Mutating an antibody Fv against a DUF3343 domain-containing protein

A lone proline marks the binding site on this target, a DUF3343 domain-containing protein from Atopobiaceae. It sits in a loop beside a helix bearing both leucines and charged residues. The structures and binding changes described here were predicted by computation, and none was observed in an experiment.

Target sequence: MGLATYVATFFSHFGAIKTRGLLREAGIDATLMPVPRALSSSCGTCLRYQARSAAPLGQDQMGEVEQIAEERDGAYAIVWGAEE

Starting Fv: VH: QVQLVESGGGVVRPGRSLRLSCAASGFTSEFSKTNWVRQAPGKGLEWVAYINDNKDRKYYRDSVKGRFTISRDDSKNTLYLQMNSLRTEDTAVYYCARTALVVDSVTNGLVIQRVWGLGTTVTVSS VL: DIVMTQSPLSLSVTPGEPASISCRSSQSLTDDDGDSDVDWYLQKPGHSPQLLIYLASNRASGVPDRFSGSGSGTEYTLKISRVEAEDVGVYYCMQSLQNPRTFGQGTKLEIK

In silico complex, binder last:
């Protein structure tokens, strides 16, 4: 298995919605939710999903995905961030 | 570059079984799902089944439920379609088709990649 | 089951001219994200199908920009702005909103 929980933040609400659609097409169910207080984000919307790694979302250089955190026991550790 | 190869097709009598394989080469995205789609001679496309990346989610068309089982062997990067109690209506070319979320090497953005195999022919006749 | 109805079922086009294929669904294909869960495929003679458009309007990688998709609700359209000889084949729409996934009957495109 090796599934971990990730939270991806986005530069815009549109980016979050677009990315959830792509994830759905690829068989990954992602939950759209408010960004947790512990994370800083350009918009207030994030996606929570389970995967074995942050890639390929952690390789999106087109600027849709802002950062990705791994969620463990209610805490968040940043594992990827887009360069601006 | 990425290629899917189906195998295991053949000619069998009604009531028999076949196992189709779908082997992937050069394909590594974990954000993926695989469909089986069939095409009877001279007919259109018909969806059969799929399995998503977490392999816990398998879906079948009603006409094959209970007879067909999709499974995955991650060590061989291969998916299987076990087809039991075959009927003449199951005669078709069977394709596997994988959908994956990847980063496009040209645009560096997230895109959907879809790859279809060449197909394997199943003929069920008395 | 969601029925996908294509029209026309056959189309003969002069090279360089536009073509339009429509697909009507028996119910709305809009999902919870507001996306329309419709794919368009081309099956060239003797080949396996290839994806042209996903989510009603997104062009797949490597697909020429003369292909475009549009529509919402129960009505969807694939347009080819300038038909070329390589566009010959059978076009299918497919819904992926719910299982079983279902295809239209196909539209055969030929060159005059």
């Amino acid at each position: 298995m090796g599934l971990a929980t990730y939270v991806a933040t986005f530069f815009s609400h549109f980016g979050a919605i677009k990315t959830r659609g792509l994830l759905r097409e690829a068989g990954i169910d992602a939950t759209l939710m408010p960004v947790p207080r512990a994370l800083s984000s350009s918009c207030g919307t994030c996606l929570r999903y389970q995967a074995r790694s942050a890639a390929p979302l952690g390789q999106d250089q087109m600027g849709e995905v802002e950062q990705i955190a791994e969620e463990r026991d209610g805490a968040y550790a940043i594992v990827w961030g887009a360069e601006e | 570059q990425v290629q899917l190869v189906e195998s295991g097709g053949g000619v069998v009598r009604p009531g028999r079984s076949l196992r189709l394989s779908c082997a992937a080469s050069g394909f590594t995205s974990e954000f993926s799902k695989t469909n089986w789609v069939r095409q009877a001679p001279g007919k259109g496309l018909e969806w059969v089944a799929y399995i998503n990346d977490n392999k816990d989610r398998k879906y079948y068309r009603d006409s094959v439920k209970g007879r067909f089982t999709i499974s995955r062997d991650d060590s061989k990067n291969t998916l299987y379609l076990q087809m039991n109690s075959l009927r003449t209506e199951d005669t078709a070319v069977y394709y596997c088709a994988r959908t994956a979320l990847v980063v496009d090497s040209v645009t560096n953005g997230l895109v959907i990649q879809r790859v279809w195999g060449l197909g394997t022919t199943v003929t069920v006749s008395s | 089951d969601i029925v996908m109805t294509q029209s026309p079922l056959s189309l003969s086009v002069t090279p360089g001219e536009p073509a339009s294929i429509s697909c009507r669904s028996s119910q709305s294909l809009t999902d919870d994200d507001g996306d329309s869960d419709v794919d368009w495929y081309l099956q060239k003679p003797g080949h396996s199908p290839q994806l042209l458009i996903y989510l009603a309007s997104n062009r797949a990688s490597g697909v020429p920009d003369r292909f475009s998709g549009s529509g919402s609700g129960t009505e969807y359209t694939l347009k080819i702005s300038r038909v070329e000889a390589e566009d010959v084949g059978v076009y299918y729409c497919m819904q992926s909103l719910q299982n079983p996934r279902t295809f239209g009957q196909g539209t055969k495109l030929e060159i005059k």

Numbering is sequential along each chain. Binder residues carry VH or VL, and unprefixed residues are the target's. At the start, VH F31, VH L101 and VH L110 gathered around that proline, P56. CDR-H1 also met the backbone at E25 and A26, while CDR-L1 aspartates paired with R20 and R24.

The first candidate, VH E30D + VH L101H, was expected to weaken binding greatly. VH E30 in CDR-H1 had hydrogen-bonded to R52 and S53, and VH L101 in CDR-H3 had rested against L22, L23 and P56. The mutant could not be placed reliably. A polar histidine plausibly suited that greasy patch poorly, though the shorter acid may have contributed.

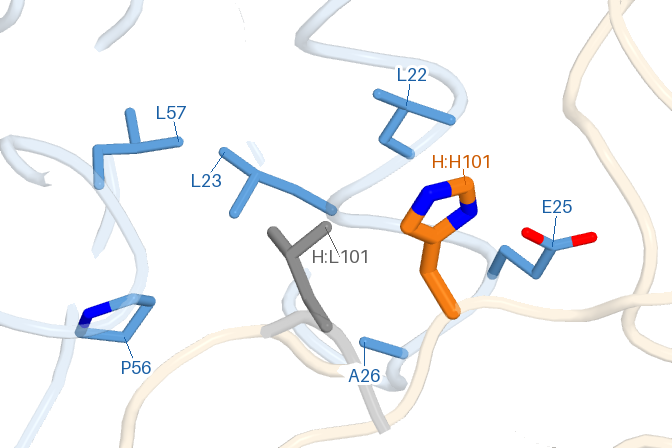
VH L101H near target L22, L23 and P56, with the old side chain gray, the new one orange and target residues blue. Throughout, dashed lines are the polar contacts of just the one model drawn; a bond that most other predictions lack is treated as absent in the text.

Checked in silico, VH T107D + VL D31T looked like a wash. Either residue at VH 107, in CDR-H3, only grazed M62. VL T31 gave up the salt bridge to R24, but VL D35 and VL D37 formed their own, probably compensating.

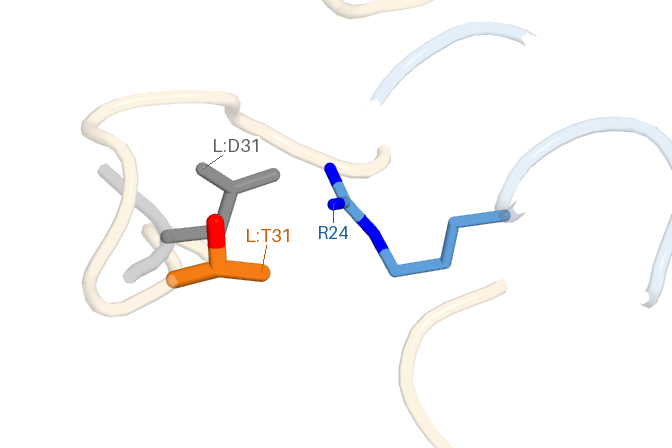
VL D31T beside target R24.

Next came VH K33A + VL D33Y, which tended to improve predicted binding greatly. In CDR-H1, the lysine's hydrogen bond to the E25 backbone gave way to a main-chain bond between alanine and A26, and CDR-H2 gained contacts with G27, I28 and L3. The tyrosine traded salt bridges to R20 and R24 for packing against R20 and L32 and a hydrogen bond to R20. Either mutation could have made the fit closer, and both were carried forward.

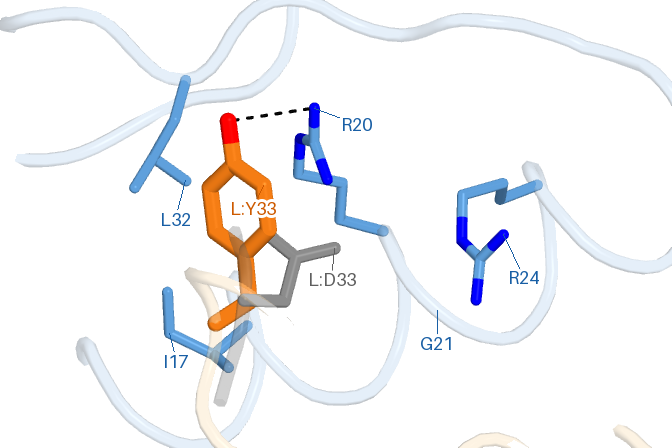
VL D33Y among target R20, R24 and L32.

Against the running best, VH N52Q + VH L110I likely lost heavily on modelled binding. VH Q52 in CDR-H2 bonded to D29 instead of lying against G27, and neighbouring VH D53 lost its main-chain bond to G27. VH I110 in CDR-H3 retained P56, L57 and D60 and added L22, so suspicion fell more on the longer amide, although neither was tested alone.

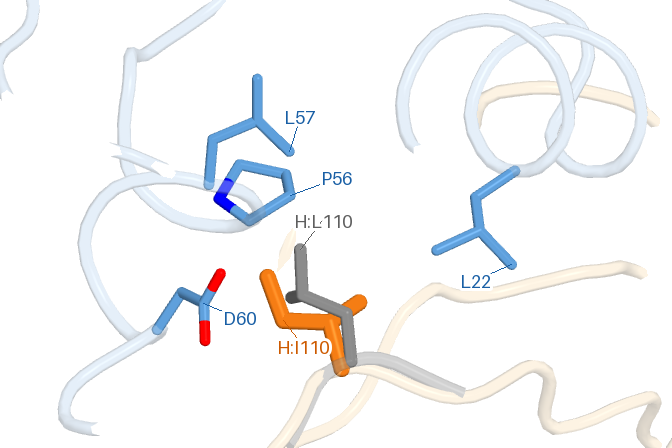
VH L110I with target L22, P56, L57 and D60.

VH D53S + VL D37Y was expected to improve binding. The CDR-H2 serine surrendered a salt bridge to R52 but kept the main-chain bond to G27 and nestled against both G27 and I28. The CDR-L1 tyrosine lay against R24, replacing an aspartate that had paired with it but also sat near E25. Closer packing and less repulsion may have outweighed the lost ion pairs. Both mutations were kept.

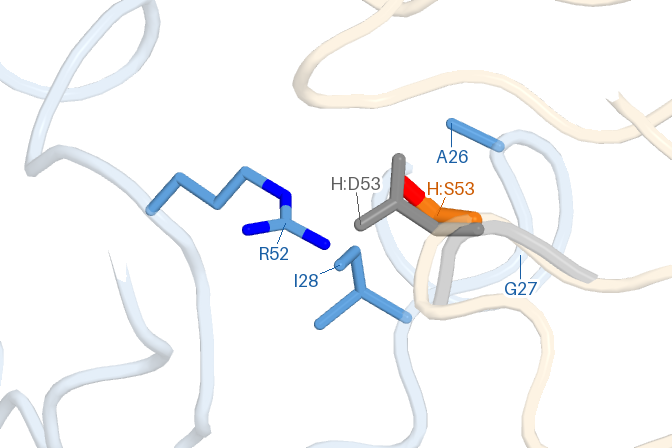
VH D53S near target G27, I28 and R52.

In silico, VH F31I + VH S53N + VL N99Y looked about even. VH F31 had spanned L23, I28, Y49, A51 and the loop around P56, whereas isoleucine reached only A26, I28 and P56. VH N53 preserved the bond to G27, and VL 99 in CDR-L3 made no lasting contact either way. A new salt bridge from framework VH D74 to R52 may have offset the lost packing.

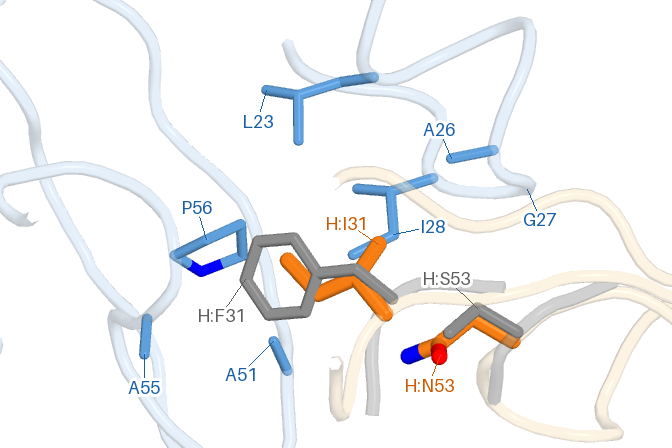
VH F31I + VH S53N with target L23, G27, I28 and P56.

Then came VH V103T + VH I112W + VL Y33F, which tended to worsen predicted binding sharply. In CDR-H3, threonine let go of Q59, and tryptophan held L22 but lost E25. The main-chain bond from VH N108 to Q61 also went, suggesting a displaced loop. VL F33 kept the tyrosine's packing and added I17, making it a less obvious culprit.

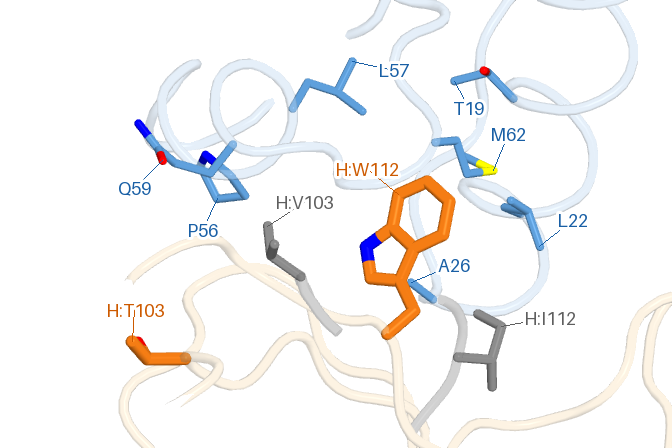
VH I112W + VH V103T near target L22, P56 and Q59.

Against the running best, VH F31V + VL D35S likely tied on computed binding. Valine kept only I28 and P56 of the ring's partners, and again VH D74 paired with R52. VL 35 in CDR-L1 merely brushed I17 before and after. A smaller hydrophobe at VH 31 seemed tolerable.

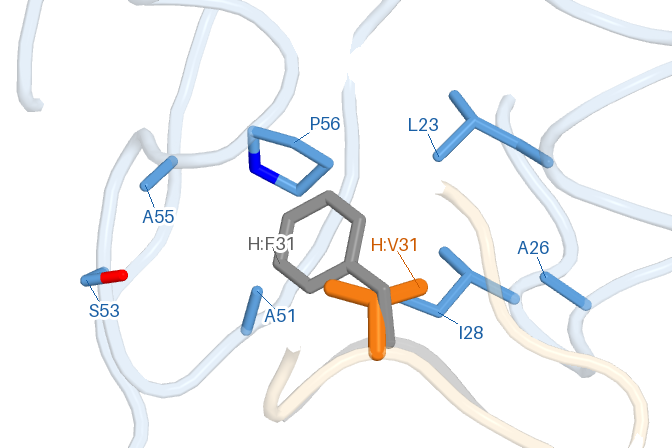
VH F31V among target L23, I28, A51 and P56.

VH A33Q + VL Y37D was expected to leave binding much as it was. Glutamine kept the main-chain bond to A26, added a bond to the E25 backbone and leaned on A26 and G27. The restored aspartate lost the tyrosine's contact with R24. A gain and a loss may have cancelled, or both may have been small.

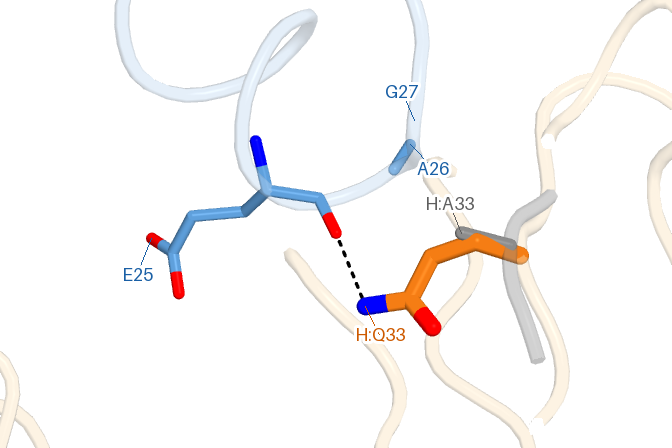
VH A33Q beside target E25, A26 and G27.

Checked computationally, VH S32T + VH N54Y looked like a downgrade. The CDR-H1 threonine preserved the main-chain bond to A26. In CDR-H2, tyrosine exchanged the asparagine's bond to the Q50 backbone for one to the R52 backbone, and spread from L3 onto I28, A51 and R52. These broader contacts did not explain the loss.

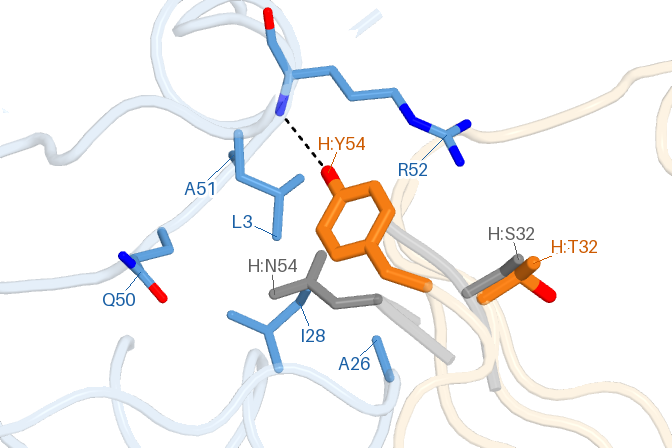
VH N54Y + VH S32T with target L3, A26, Q50 and R52.

The pair VH A33V + VL Y33D tended to worsen modelled binding. Valine touched A26 without the alanine's main-chain bond, and VH S53 lost its bond to G27, perhaps through crowding by the branched side chain. The aspartate regained a salt bridge to R20 and touched I17, but gave up the ring's packing on R20 and L32.

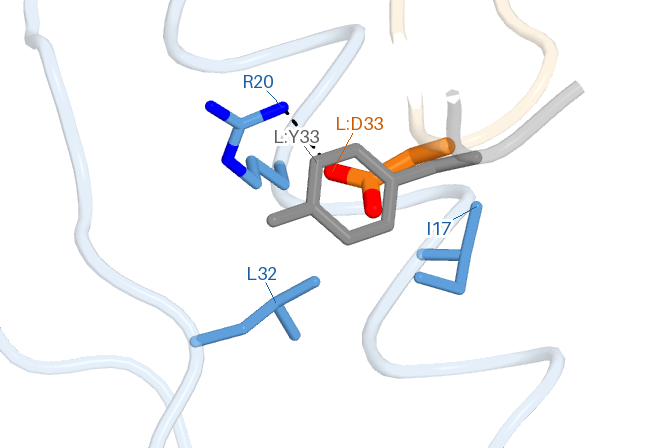
VL Y33D near target I17, R20 and L32.

Against the running best, VH A33T + VH S53F + VH I112V was predicted to lose by a wide margin. Threonine and phenylalanine touched G27 and I28 respectively, but the main-chain bonds to A26 and G27 were gone, and valine no longer reached L22. Branching and bulk probably held the backbones apart, with thinner CDR-H3 packing a possible further cost.

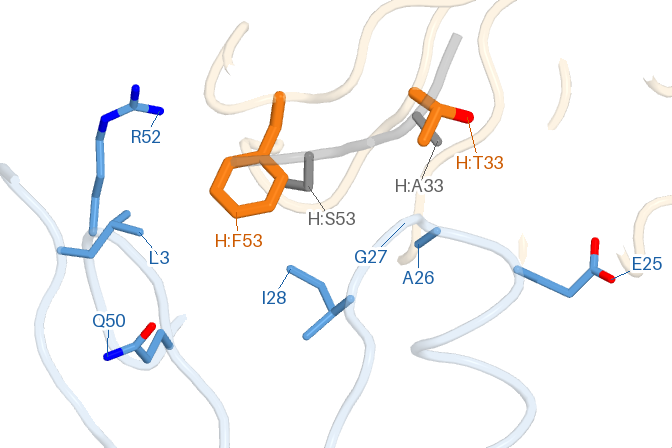
VH S53F + VH A33T with target A26, G27 and I28.

VH E30W + VH A33M + VL L97E was expected to weaken binding. Tryptophan replaced a hydrogen bond to S53 with packing on S53 and A55. Methionine kept its main-chain bond to A26, but VH S32 lost its own and VH N52 left G27. VL 97 in CDR-L3 retained its backbone hydrogen bond with R24. The added bulk may have unsettled CDR-H1.

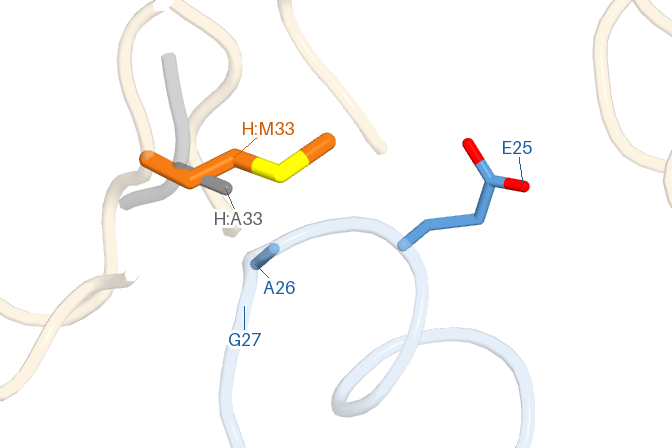
VH A33M beside target E25, A26 and G27.

In silico, VH F31I + VH N108G looked like a wash. Isoleucine covered a smaller patch, comprising L23, I28, A51 and P56, and VH D74 again paired with R52. The CDR-H3 glycine lost packing against Q61 but kept the main-chain bond, which needs no side chain.

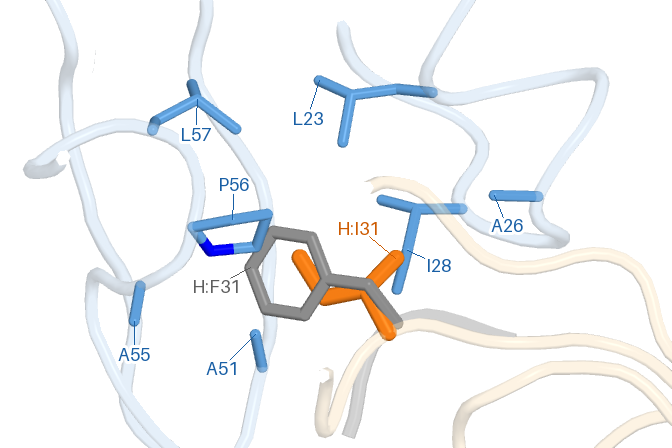
VH F31I among target L23, I28, A51 and P56.

Next was VH N54Y + VH L110W, which tended to worsen computed binding severely. This time the tyrosine kept the bond to the Q50 backbone while widening its packing. Tryptophan left P56 and L57 for Q59 and a hydrogen bond to D60, suggesting it was too large for the leucine's seat.

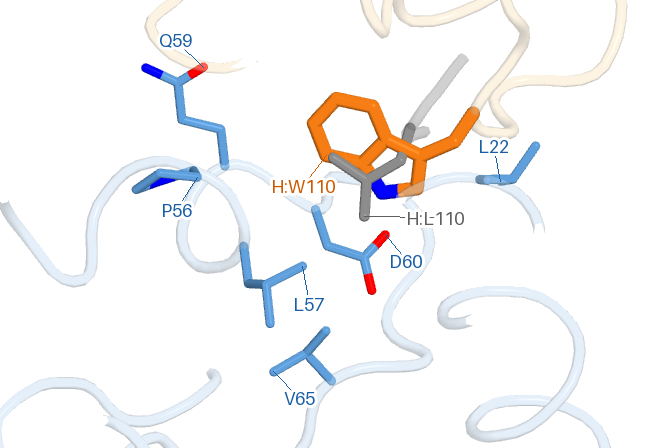
VH L110W near target P56, L57, Q59 and D60.

Against the running best, VH N54G + VH G109E + VL L97K likely lost on predicted binding. Glycine gave up the Q50 bond and most of the contact with L3. The glutamate only skimmed D60 and M62, as its predecessor had, but brought an acid toward D60, and adjacent VH N108 lost its bond to Q61. VL K97 kept the backbone bond with R24.

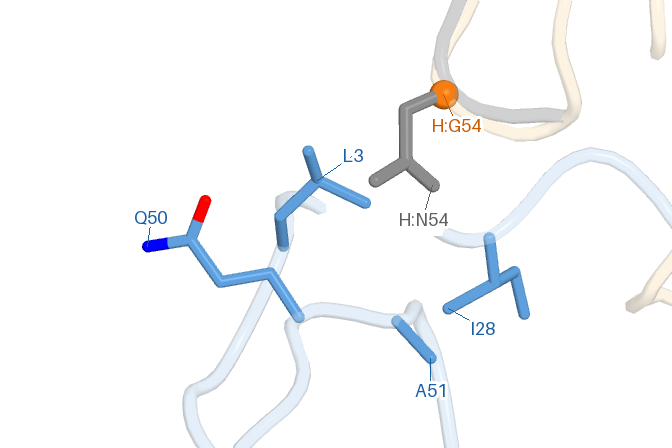
VH N54G with target L3, I28, Q50 and A51.

VH S32Y + VH G109R + VH R114N was expected to improve binding, and all three were kept. Tyrosine preserved the main-chain bond to A26. In CDR-H3, arginine only grazed D60, and asparagine abandoned a salt bridge to E25. Those contacts offered little explanation, but VH E30 and VH D74 both gained salt bridges to R52, so the benefit may have been indirect.

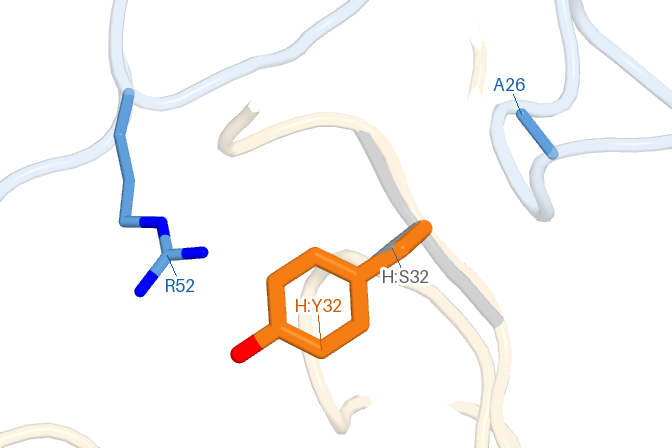
VH S32Y near target A26 and R52.

That candidate was the best overall, with predicted binding far better than the start and a confidently modelled interface. It carried VH S32Y + VH K33A + VH D53S + VH G109R + VH R114N + VL D33Y + VL D37Y.

Final Fv: VH: QVQLVESGGGVVRPGRSLRLSCAASGFTSEFYATNWVRQAPGKGLEWVAYINSNKDRKYYRDSVKGRFTISRDDSKNTLYLQMNSLRTEDTAVYYCARTALVVDSVTNRLVIQNVWGLGTTVTVSS VL: DIVMTQSPLSLSVTPGEPASISCRSSQSLTDDYGDSYVDWYLQKPGHSPQLLIYLASNRASGVPDRFSGSGSGTEYTLKISRVEAEDVGVYYCMQSLQNPRTFGQGTKLEIK

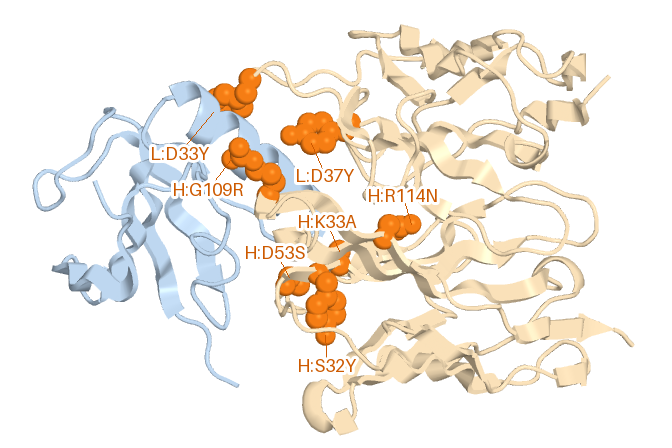
The whole final complex, with the target pale blue, the binder pale orange and side chains that differ from the start as orange spheres.

Because mutations always came in groups, the preference at each position remained an inference. The predictions favored main-chain pairing with A26 and G27, supported by small residues at VH 33 and VH 53, with asparagines retained at VH 52 and VH 54. Glutamine at VH 33 and asparagine at VH 53 appeared tolerable. They also favored leucines at VH 101 and VH 110 around P56, isoleucine at VH 112 against L22, and an intact backbone bond from VH 108 to Q61. VH 31 accepted phenylalanine, isoleucine or valine. Tyrosines at VL 33 and VL 37 suited R20 and R24, while acids at VH 30 and VH 74 suited R52.

The changes to avoid, on these predictions, were beta-branching at VH 33, aromatic bulk at VH 53 or VH 54, tryptophan at VH 30, VH 110 or VH 112, and polar replacements at VH 101 or VH 103. Every predicted improvement gave up a salt bridge, so close packing and backbone pairing seemed more worth protecting than any single ion pair.